# Reading an acidic helix with an antibody

A glutamate at the end of a helix sits at the heart of this site, with acidic neighbours on one side and an asparagine-bearing loop on the other. It belongs to a polymerase beta nucleotidyltransferase domain-containing protein from the Patescibacteria group, and our binder is an antibody Fv. All structures and binding effects here are computed, not measured, and may be mistaken.

The target: MLDEKTINEIKKIIFKYVDGQKDKVFIFGSRATGDGRKFSDVDIGIKSTRELKGEILINIKDACEESNIPYNIDIVDFSNVSKEFSNLALKKIIKLN

The starting antibody: VH: EVQLVQSGAEVKKPGASVKVSCKASGYTFTSHYIHWVRQAPGQGLEWMGRIDPYSGDTNYAQKFQGRVTMTRDTSISTAYMELSRLRSDDTAVYYCARTRLSYWGQGTLVTVSS VL: QSVLTQPPSVSEAPRQRVTISCSGSSSLIGNNWVHWYQQLPGKAPKLLIYYNNQRQAGVSDRFSGSKSGTSASLAISGLQSEDEADYYCAAKDLSTLEWVFGGGTKLTVL

Modelled complex:
């Protein structure tokens, strides 16, 4: 279970690289369903009108890795995933914007 | 294209301080953290800490807390590591490395001997 | 004390495949990103693999990384004499936020 301080730090980092008005950003996976373990990854989905370049995704991941966030952050570009993956992942999310 | 060029080798006496520089080129200096890693002769790699050149914020390994200071000068794209109260077991090659330890400087040998 | 454990040495014949292991706790390896570095004699380390299995630009596809449970592996196929080096795994300890290196593995190509 993620506390509010950690969620706010994640948001600060991500919205340096993506547009909070145009892009949808959310937590999905075990952290969204409540099945997360203490050190489980935090899965962040980004849904944009454009395919995000891989450099942007790596830069977000690197900024999270260099931060004081005590979790590994995985970033998934939802404009570039299969329908099957998207349908399963979007069943339960925590919106960040 | 990405390059990290460090200052030259140094010989110091116990009790002195050393300041190693790391000049970056080929990328936007403030976009990537700079880490410092050392390697004693015949030994493995040891992480000392990192600095965010954008903000100047630092994180130091607990082992070096109180003896290490990491700074930068963004106007010349240069990071610095200063280690104080040197002792013989601080003899090592000191490396700077960019975010994720992706690119490394050439290393700076610091020898501490009486 | 966060520890990443590697075998001190491995060896294999030219053109063969070798794997180098890196093990640690679930908080260090199991739920964590592992990175791999090559250090040729007298040289600075060079990033090979990051975030478990991503190959750094310019690194041959003979190098690959994987992770299963609390063990990570670097695999090198088509061994060449130029692959003789020390190899280190590394991870950021989630409890201390410090980076930890394994003890290193010396690869000999016989």
């Amino acid at each position: 279970m993620l506390d509010e301080k950690t969620i706010n730090e994640i948001k600060k980092i991500i919205f340096k690289y993506v547009d909070g008005q145009k892009d949808k950003v959310f937590i999905f996976g075990s952290r969204a369903t409540g099945d997360g373990r203490k050190f489980s990854d935090v899965d962040i989905g980004i849904k944009s009108t454009r395919e995000l370049k891989g450099e942007i995704l790596i830069n977000i991941k690197d900024a999270c890795e260099e931060s004081n966030i005590p979790y590994n952050i995985d970033i998934v570009d939802f404009s570039n995933v299969s329908k099957e993956f998207s349908n399963l992942a979007l069943k339960k999310i925590i919106k960040l914007n | 294209e990405v390059q990290l060029v460090q200052s030259g080798a140094e010989v110091k006496k116990p009790g002195a301080s050393v300041k190693v520089s790391c000049k970056a080129s080929g990328y936007t200096f403030t976009s990537h953290y700079i880490h410092w890693v050392r390697q004693a002769p015949g030994q493995g790699l040891e992480w000392m800490g990192r600095i965010d050149p954008y903000s100047g914020d630092t994180n130091y390994a607990q082992k070096f807390q109180g003896r290490v200071t990491m700074t930068r000068d963004t106007s010349i794209s240069t990071a610095y590591m200063e280690l104080s109260r040197l002792r013989s077991d601080d003899t090592a090659v000191y490396y700077c490395a960019r975010t994720r330890l992706s690119y490394w400087g050439q290393g700076t040998l610091v020898t501490v001997s009486s | 004390q966060s520890v990443l454990t590697q075998p001190p040495s491995v060896s294999e014949a030219p053109r063969q495949r070798v794997t180098i292991s890196c093990s640690g706790s679930s908080s260090l390896i199991g739920n964590n990103w592992v990175h791999w570095y090559q250090q040729l004699p007298g040289k600075a380390p060079k990033l090979l693999i990051y975030y478990n299995n991503q190959r750094q630009a310019g690194v041959s596809d003979r190098f690959s990384g994987s992770k299963s449970g609390t063990s990570a592996s670097l695999a090198i196929s088509g061994l060449q004499s130029e692959d003789e080096a020390d190899y280190y795994c590394a991870a950021k300890d989630l409890s201390t936020l410090e980076w930890v290196f394994g003890g290193g593995t010396k690869l000999t190509v016989l």

Numbering runs sequentially along each chain. Antibody residues are labelled VH or VL, and unlabelled ones are the target's. That central glutamate is Glu66. Each variant is built on, and compared with, the best design so far: the working design.

## The edges of the site

We begin with aspartate in place of VH Tyr54, a CDR-H2 residue with no steady target contact. From what the model says, this likely enhances binding, and it enters the working design. The aspartate makes no steady contact either. VL Leu94 newly packs on Pro70, but the contacts don't really explain the gain.

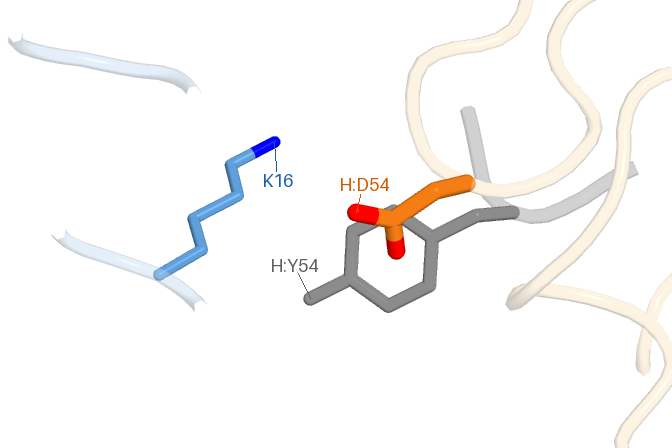
Aspartate in place of VH Tyr54 near Lys16, with the old side chain gray, the new one orange and the target blue. Only one of the repeated predictions is pictured each time, with dashes for its possible hydrogen bonds; the text follows the consensus of the predictions, so the two can differ.

Let's talk about isoleucine in place of VH Asp54, aspartate in place of VL Tyr50, methionine in place of VL Tyr51 and valine in place of VL Leu97. VL Tyr50 grazes Ile58, VL Tyr51 packs on Lys61 and hydrogen-bonds to Asp62, and VL Leu97 rests on Asn68 and Pro70. The set is predicted to hurt binding, and the model cannot place the antibody reliably. Methionine's lack of a hydroxyl for Asp62 is one possible cause.

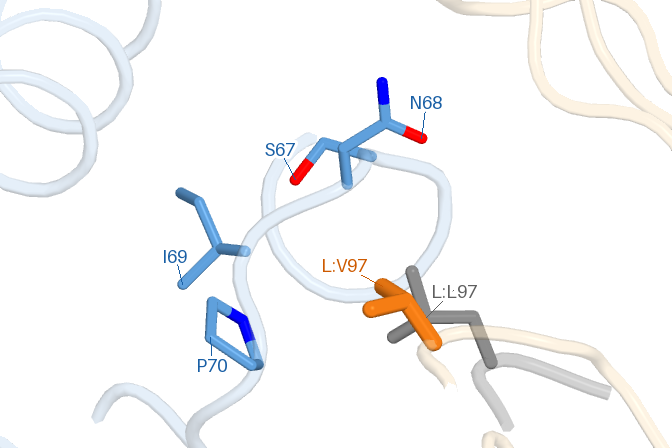
Valine in place of VL Leu97, with the Ser67 to Pro70 stretch.

Next come phenylalanine in place of VL Trp33, a framework residue against Lys61 and Asn72, and aspartate in place of VL Leu94, which covers Phe39, Pro70 and Tyr71. The computed outcome is a loss of binding. The smaller ring keeps only Lys61, and the aspartate finds no steady partner, probably because that greasy patch suits a charge poorly. A new salt bridge from VH Asp54 to Lys16 doesn't compensate.

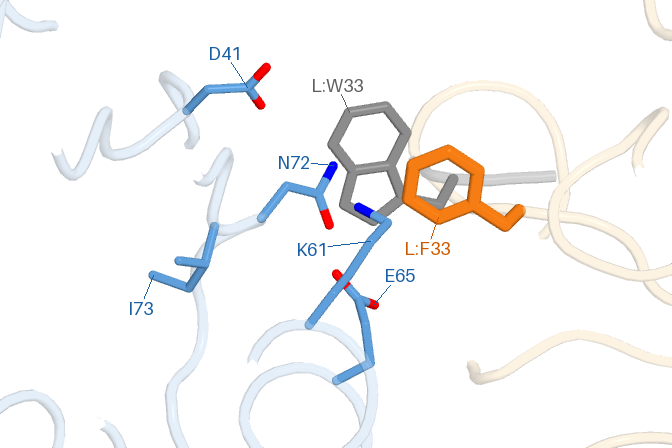
Phenylalanine in place of VL Trp33, with Lys61, Glu65 and Asn72.

## Glu66 and the loop beyond

VH Tyr33 packs on Glu66, while VL Lys92 hydrogen-bonds to the backbone of Glu65 and Ser67. Carrying lysine in place of VH Tyr33 and phenylalanine in place of VL Lys92, the modelled complex appears far less stable than the working design. No trustworthy pose emerges. Carbonyls at a helix end welcome a positive hydrogen-bond donor, so losing VL Lys92 may be the problem.

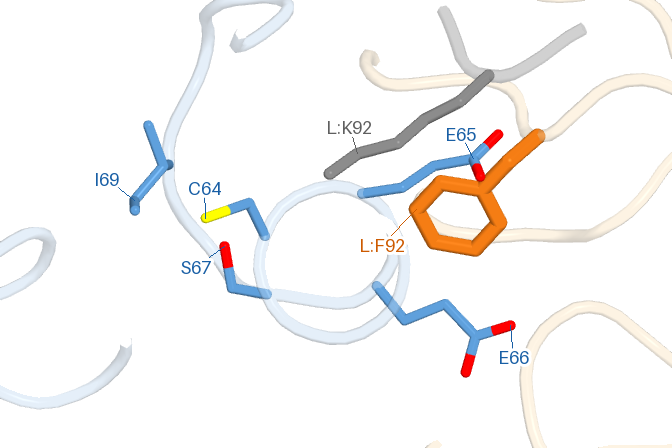
Phenylalanine in place of VL Lys92, with Glu65, Glu66 and Ser67.

Now take leucine in place of VH Tyr33, tryptophan in place of VH Arg50, aspartate in place of VL Tyr51 and isoleucine in place of VL Leu94. The old residues touch Glu66, its backbone, Lys61 and Asp62, and the Phe39 patch, respectively. When you put these in, predicted affinity falls sharply and the docking becomes uncertain. Removing a positive charge and adding a negative one plausibly suits this acidic helix badly.

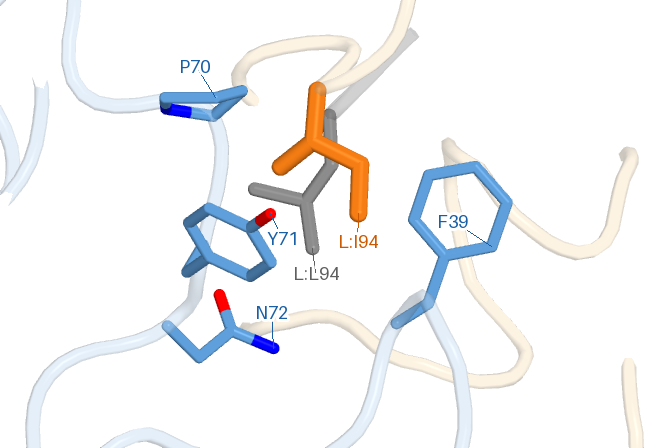
Isoleucine in place of VL Leu94, with Phe39, Pro70, Tyr71 and Asn72.

Another variant puts lysine in place of VL Gly30, which has no steady contact, and glutamate in place of VL Leu94 on the greasy patch. The model says this likely diminishes binding greatly, and it settles on no convincing arrangement. The acid may be unwelcome there, or CDR-L1 may need glycine's flexibility.

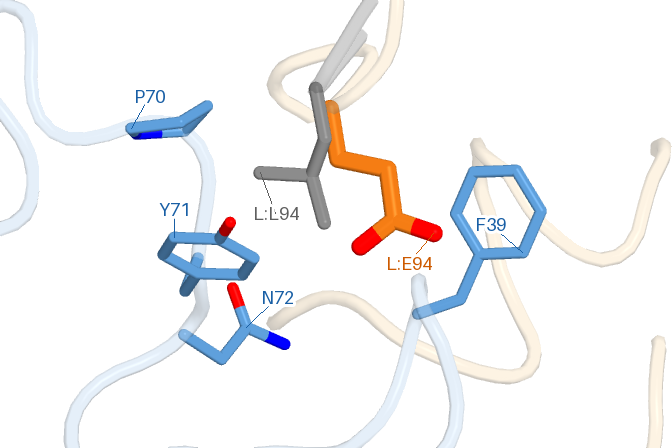
Glutamate in place of VL Leu94, with Phe39, Pro70 and Tyr71.

Consider arginine in place of VH Tyr33, beside Glu66, and asparagine in place of VL His35, a framework residue that brushes Glu65. The pair is expected to hurt binding. The arginine packs on Glu66 without forming a salt bridge, and the asparagine loses touch with the target. Simply parking a positive charge near an acid seems insufficient.

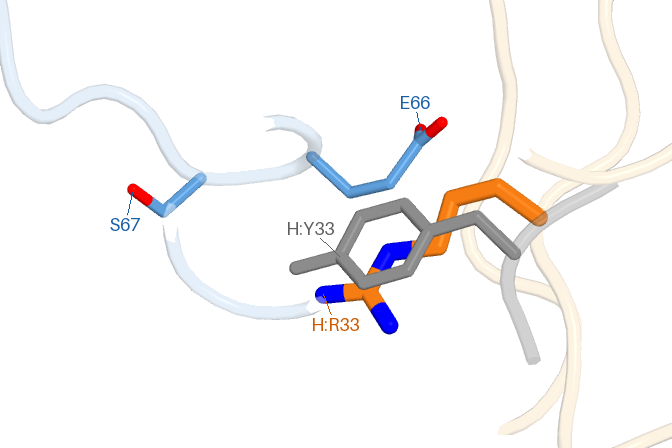
Arginine in place of VH Tyr33, with Glu66 and Ser67.

In CDR-L3, we try proline in place of VL Leu97, which lies on Asn68 and Pro70, and arginine in place of VL Trp99, which lies on Glu65. The predicted outcome is no real change in binding, so neither is kept. The arginine forms a salt bridge with Glu66, while the proline retains only Asn68. A gain and a loss may be cancelling.

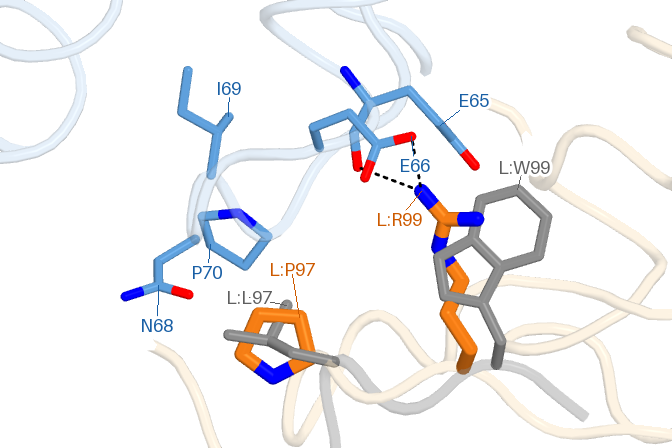
Proline in place of VL Leu97 and arginine in place of VL Trp99, with Glu65, Glu66, Asn68 and Pro70.

The loop's leucines both touch Pro70. With tryptophan in place of VL Leu94 and phenylalanine in place of VL Leu97, the computed complex appears less stable. The tryptophan reaches Asn72 but gives up Phe39, and the phenylalanine slips off Pro70. Extra bulk alone apparently doesn't improve the fit.

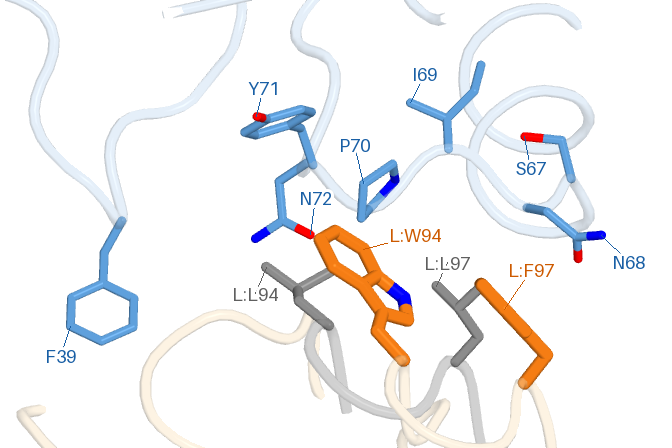
Tryptophan in place of VL Leu94 and phenylalanine in place of VL Leu97, with Phe39 and the Asn68 to Asn72 stretch.

## Along the acidic helix

Here we have phenylalanine in place of VH Arg50, valine in place of VH Asn59, serine in place of VH Arg100 and phenylalanine in place of VL Tyr51. The first two originals hydrogen-bond to the Glu66 backbone and Asn68, respectively, and the others engage Asp62. Predicted affinity falls steeply, with no dependable pose. Stripping so many polar partners at once is the likely reason.

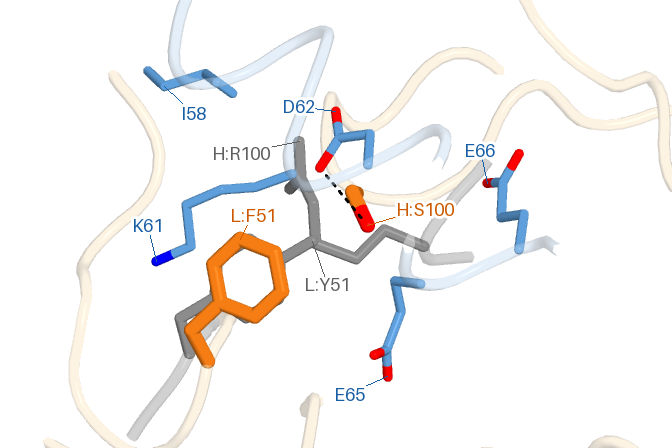
Phenylalanine in place of VL Tyr51 and serine in place of VH Arg100, with Lys61, Asp62 and Glu66.

Arginine in place of VL Trp99, over Glu65, returns alongside glycine in place of VL Asn32, which only skims Asn72. According to the model, this likely enhances binding, and both join the working design. The arginine forms a salt bridge with Glu66 and a hydrogen bond to the Glu65 backbone, and VH Arg50 reaches Asn68. Charge pairing is an appealing explanation, though the glycine may contribute.

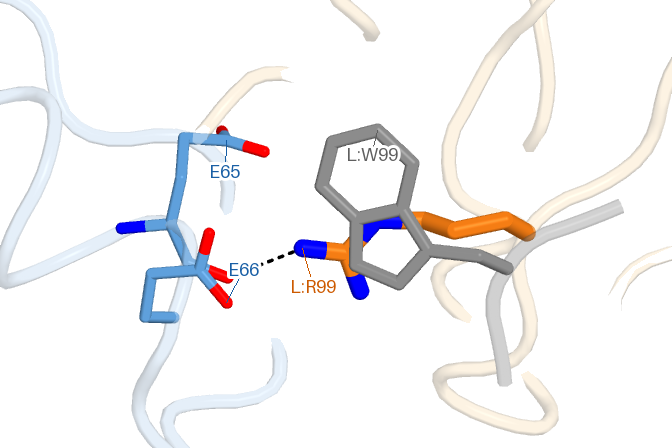
Arginine in place of VL Trp99, with Glu65 and Glu66.

Let's turn to CDR-H3, with arginine in place of VH Thr99, which packs on Asp62 and Glu66, and aspartate in place of VH Arg100, Asp62's salt-bridge partner. This is predicted to hurt binding. The relocated arginine only brushes the helix, while the aspartate sits close to Asp62, where like charges presumably repel.

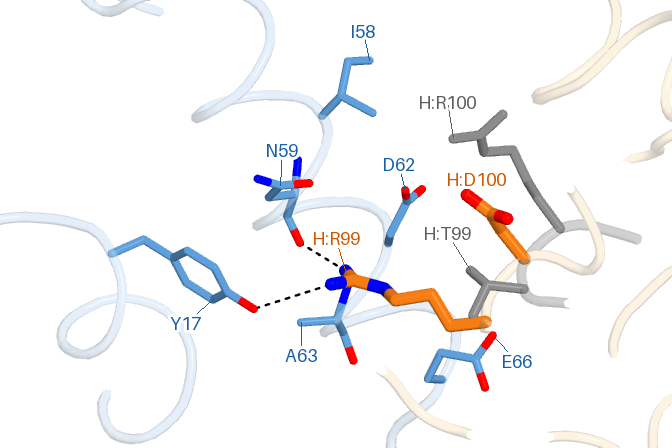
Arginine in place of VH Thr99 and aspartate in place of VH Arg100, with Asn59, Asp62 and Glu66.

What about phenylalanine in place of VH Arg100 alone, again at the bridge to Asp62? The modelled outcome is a large loss of binding. The ring packs on Glu65 and leaves Asp62 without that partner. This single replacement argues that the arginine matters, although the contacts don't explain why the previous variant suffers less.

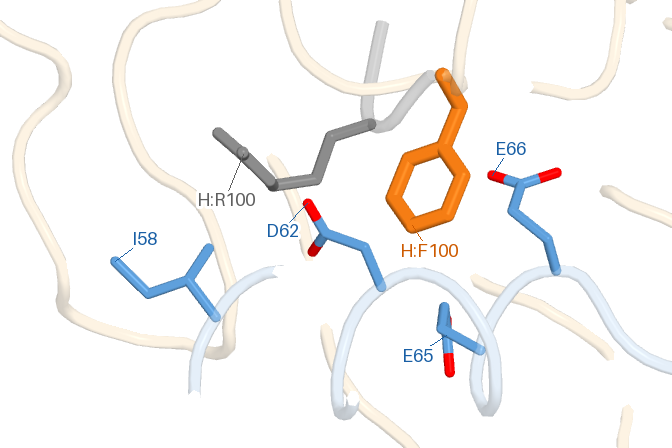
Phenylalanine in place of VH Arg100, with Asp62, Glu65 and Glu66.

Carrying just threonine in place of VH Tyr33, the ring against Glu66, the predicted complex appears as stable as the working design, which stays unchanged. Threonine packs on Glu66 too, suggesting that the ring is dispensable.

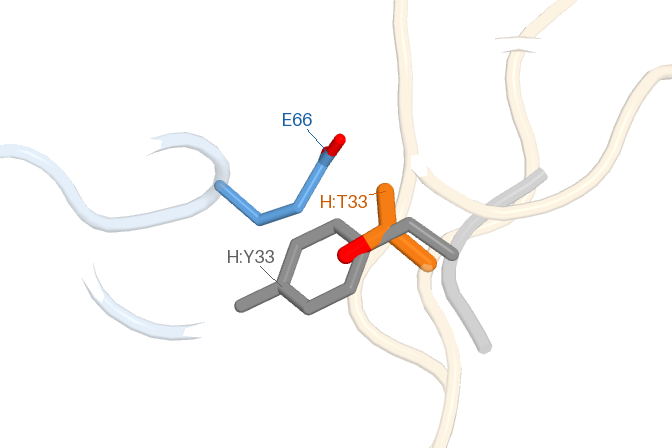
Threonine in place of VH Tyr33, with Glu66.

## The VL loops and the Asn72 surface

VL Lys92 now holds Glu65, and VL Leu94 touches Phe39, Tyr71 and Asn72. When you put glycine in place of VL Lys92 and valine in place of VL Leu94, expected affinity drops a long way. Glycine hardly meets Glu65, valine keeps only Tyr71, and neighbouring contacts with Phe39, Asn68 and Pro70 disappear. The shorter side chains probably cannot span the gap.

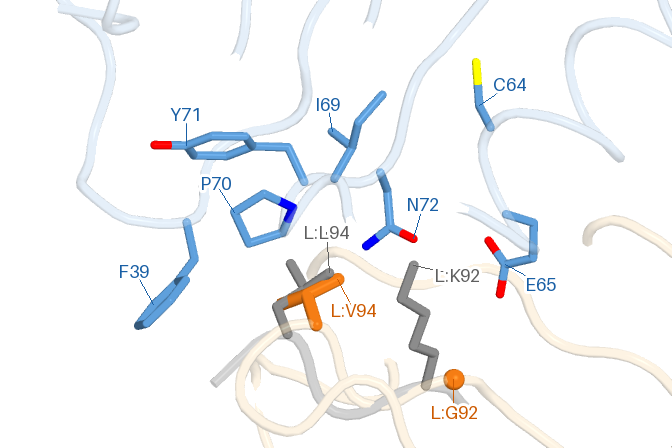
Valine in place of VL Leu94 and glycine in place of VL Lys92, with Phe39, Glu65 and Tyr71.

Threonine in place of VH Tyr33, beside Glu66, comes back with arginine in place of VL Asn31, which packs on Phe39 and bonds to Asn72 through its backbone. From what the model says, the pair likely enhances binding, and both are carried forward. The arginine preserves those contacts and extends to Ser40. Since threonine alone looks neutral, the arginine's longer reach probably supplies the gain.

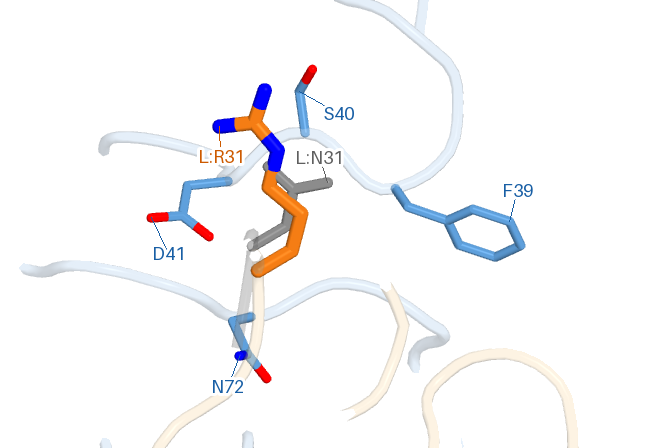
Arginine in place of VL Asn31, with Phe39, Ser40, Asp41 and Asn72.

Now for aspartate in place of VH Ser31, lysine in place of VH His32, glycine in place of VH Leu101 and tyrosine in place of VL Leu94. Of these, only VL Leu94 has steady contacts, with Phe39 and Pro70 through Asn72. The set is predicted to help binding and becomes the working design. The tyrosine packs along Pro70 to Asn72 and hydrogen-bonds to Glu65 and Asn72, while the lysine bonds to the target's Asn59. A ring with a polar tip seems well matched, though no replacement is tested alone.

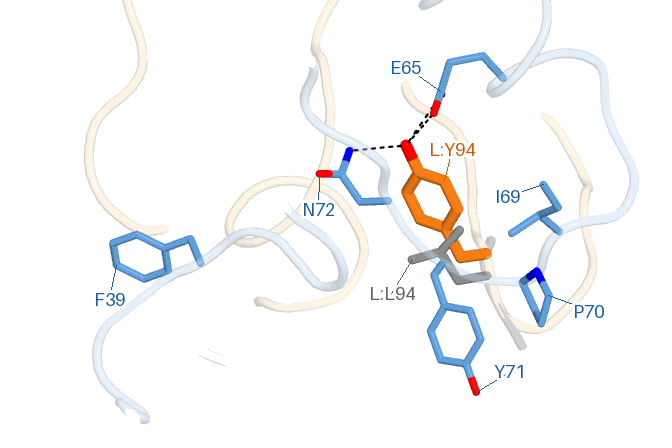
Tyrosine in place of VL Leu94, with Glu65, Pro70, Tyr71 and Asn72.

Then come lysine in place of VL Tyr94, the link between Glu65 and Asn72, and tryptophan in place of VL Arg99, which bridges to Glu66. The computed outcome is a loss of binding. The lysine gains a salt bridge with Glu65 and still bonds to Asn72, but tryptophan merely packs on Glu65. Losing the Glu66 bridge, the tyrosine ring or both may be responsible.

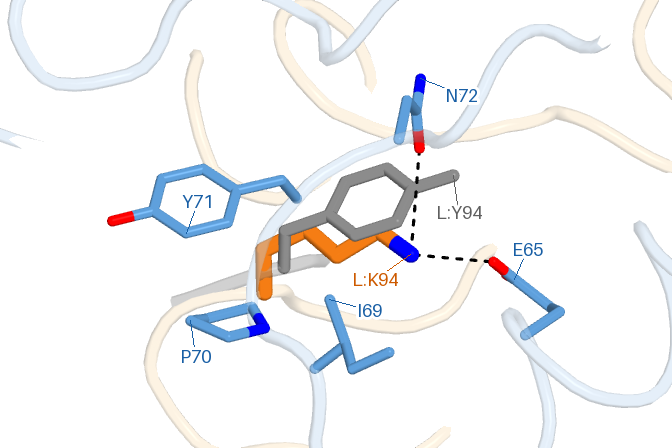
Lysine in place of VL Tyr94, with Glu65, Pro70, Tyr71 and Asn72.

## What this target wants

The best design overall is the one that introduces VL Tyr94. It is predicted to bind far better than the start, with a confidently modelled interface.

Its sequence: VH: EVQLVQSGAEVKKPGASVKVSCKASGYTFTDKTIHWVRQAPGQGLEWMGRIDPDSGDTNYAQKFQGRVTMTRDTSISTAYMELSRLRSDDTAVYYCARTRGSYWGQGTLVTVSS VL: QSVLTQPPSVSEAPRQRVTISCSGSSSLIGRGWVHWYQQLPGKAPKLLIYYNNQRQAGVSDRFSGSKSGTSASLAISGLQSEDEADYYCAAKDYSTLERVFGGGTKLTVL

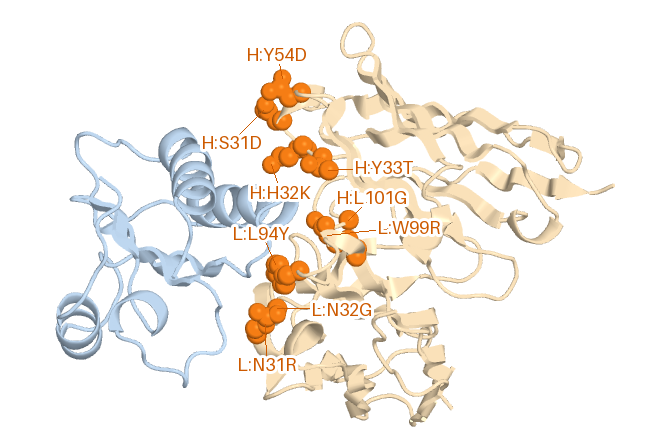
The final complex, with the target pale blue, the antibody pale orange and the side chains that differ from the start as orange spheres.

The predictions favor long, positive side chains that reach specific partners: VH Arg100 for Asp62, VL Arg99 for Glu66, VL Lys92 and VH Arg50 for the helix-end backbone, and VL Arg31, which finally pairs with Asp41. VH Arg100 has the most direct support, since most other evidence comes from combined replacements.

They also favor VL Tyr51 and VL Tyr94, whose rings pack while their hydroxyls can bond to acids, and a hydrogen-bonding residue at VH Asn59 facing Asn68. A small threonine suffices at VH position 33, and aspartate is preferred at VH position 54 for unclear reasons.

The models discourage acids facing Asp62 or the Pro70 and Tyr71 patch, hydrophobic replacements for the helix's polar partners, and shortened side chains in CDR-L3.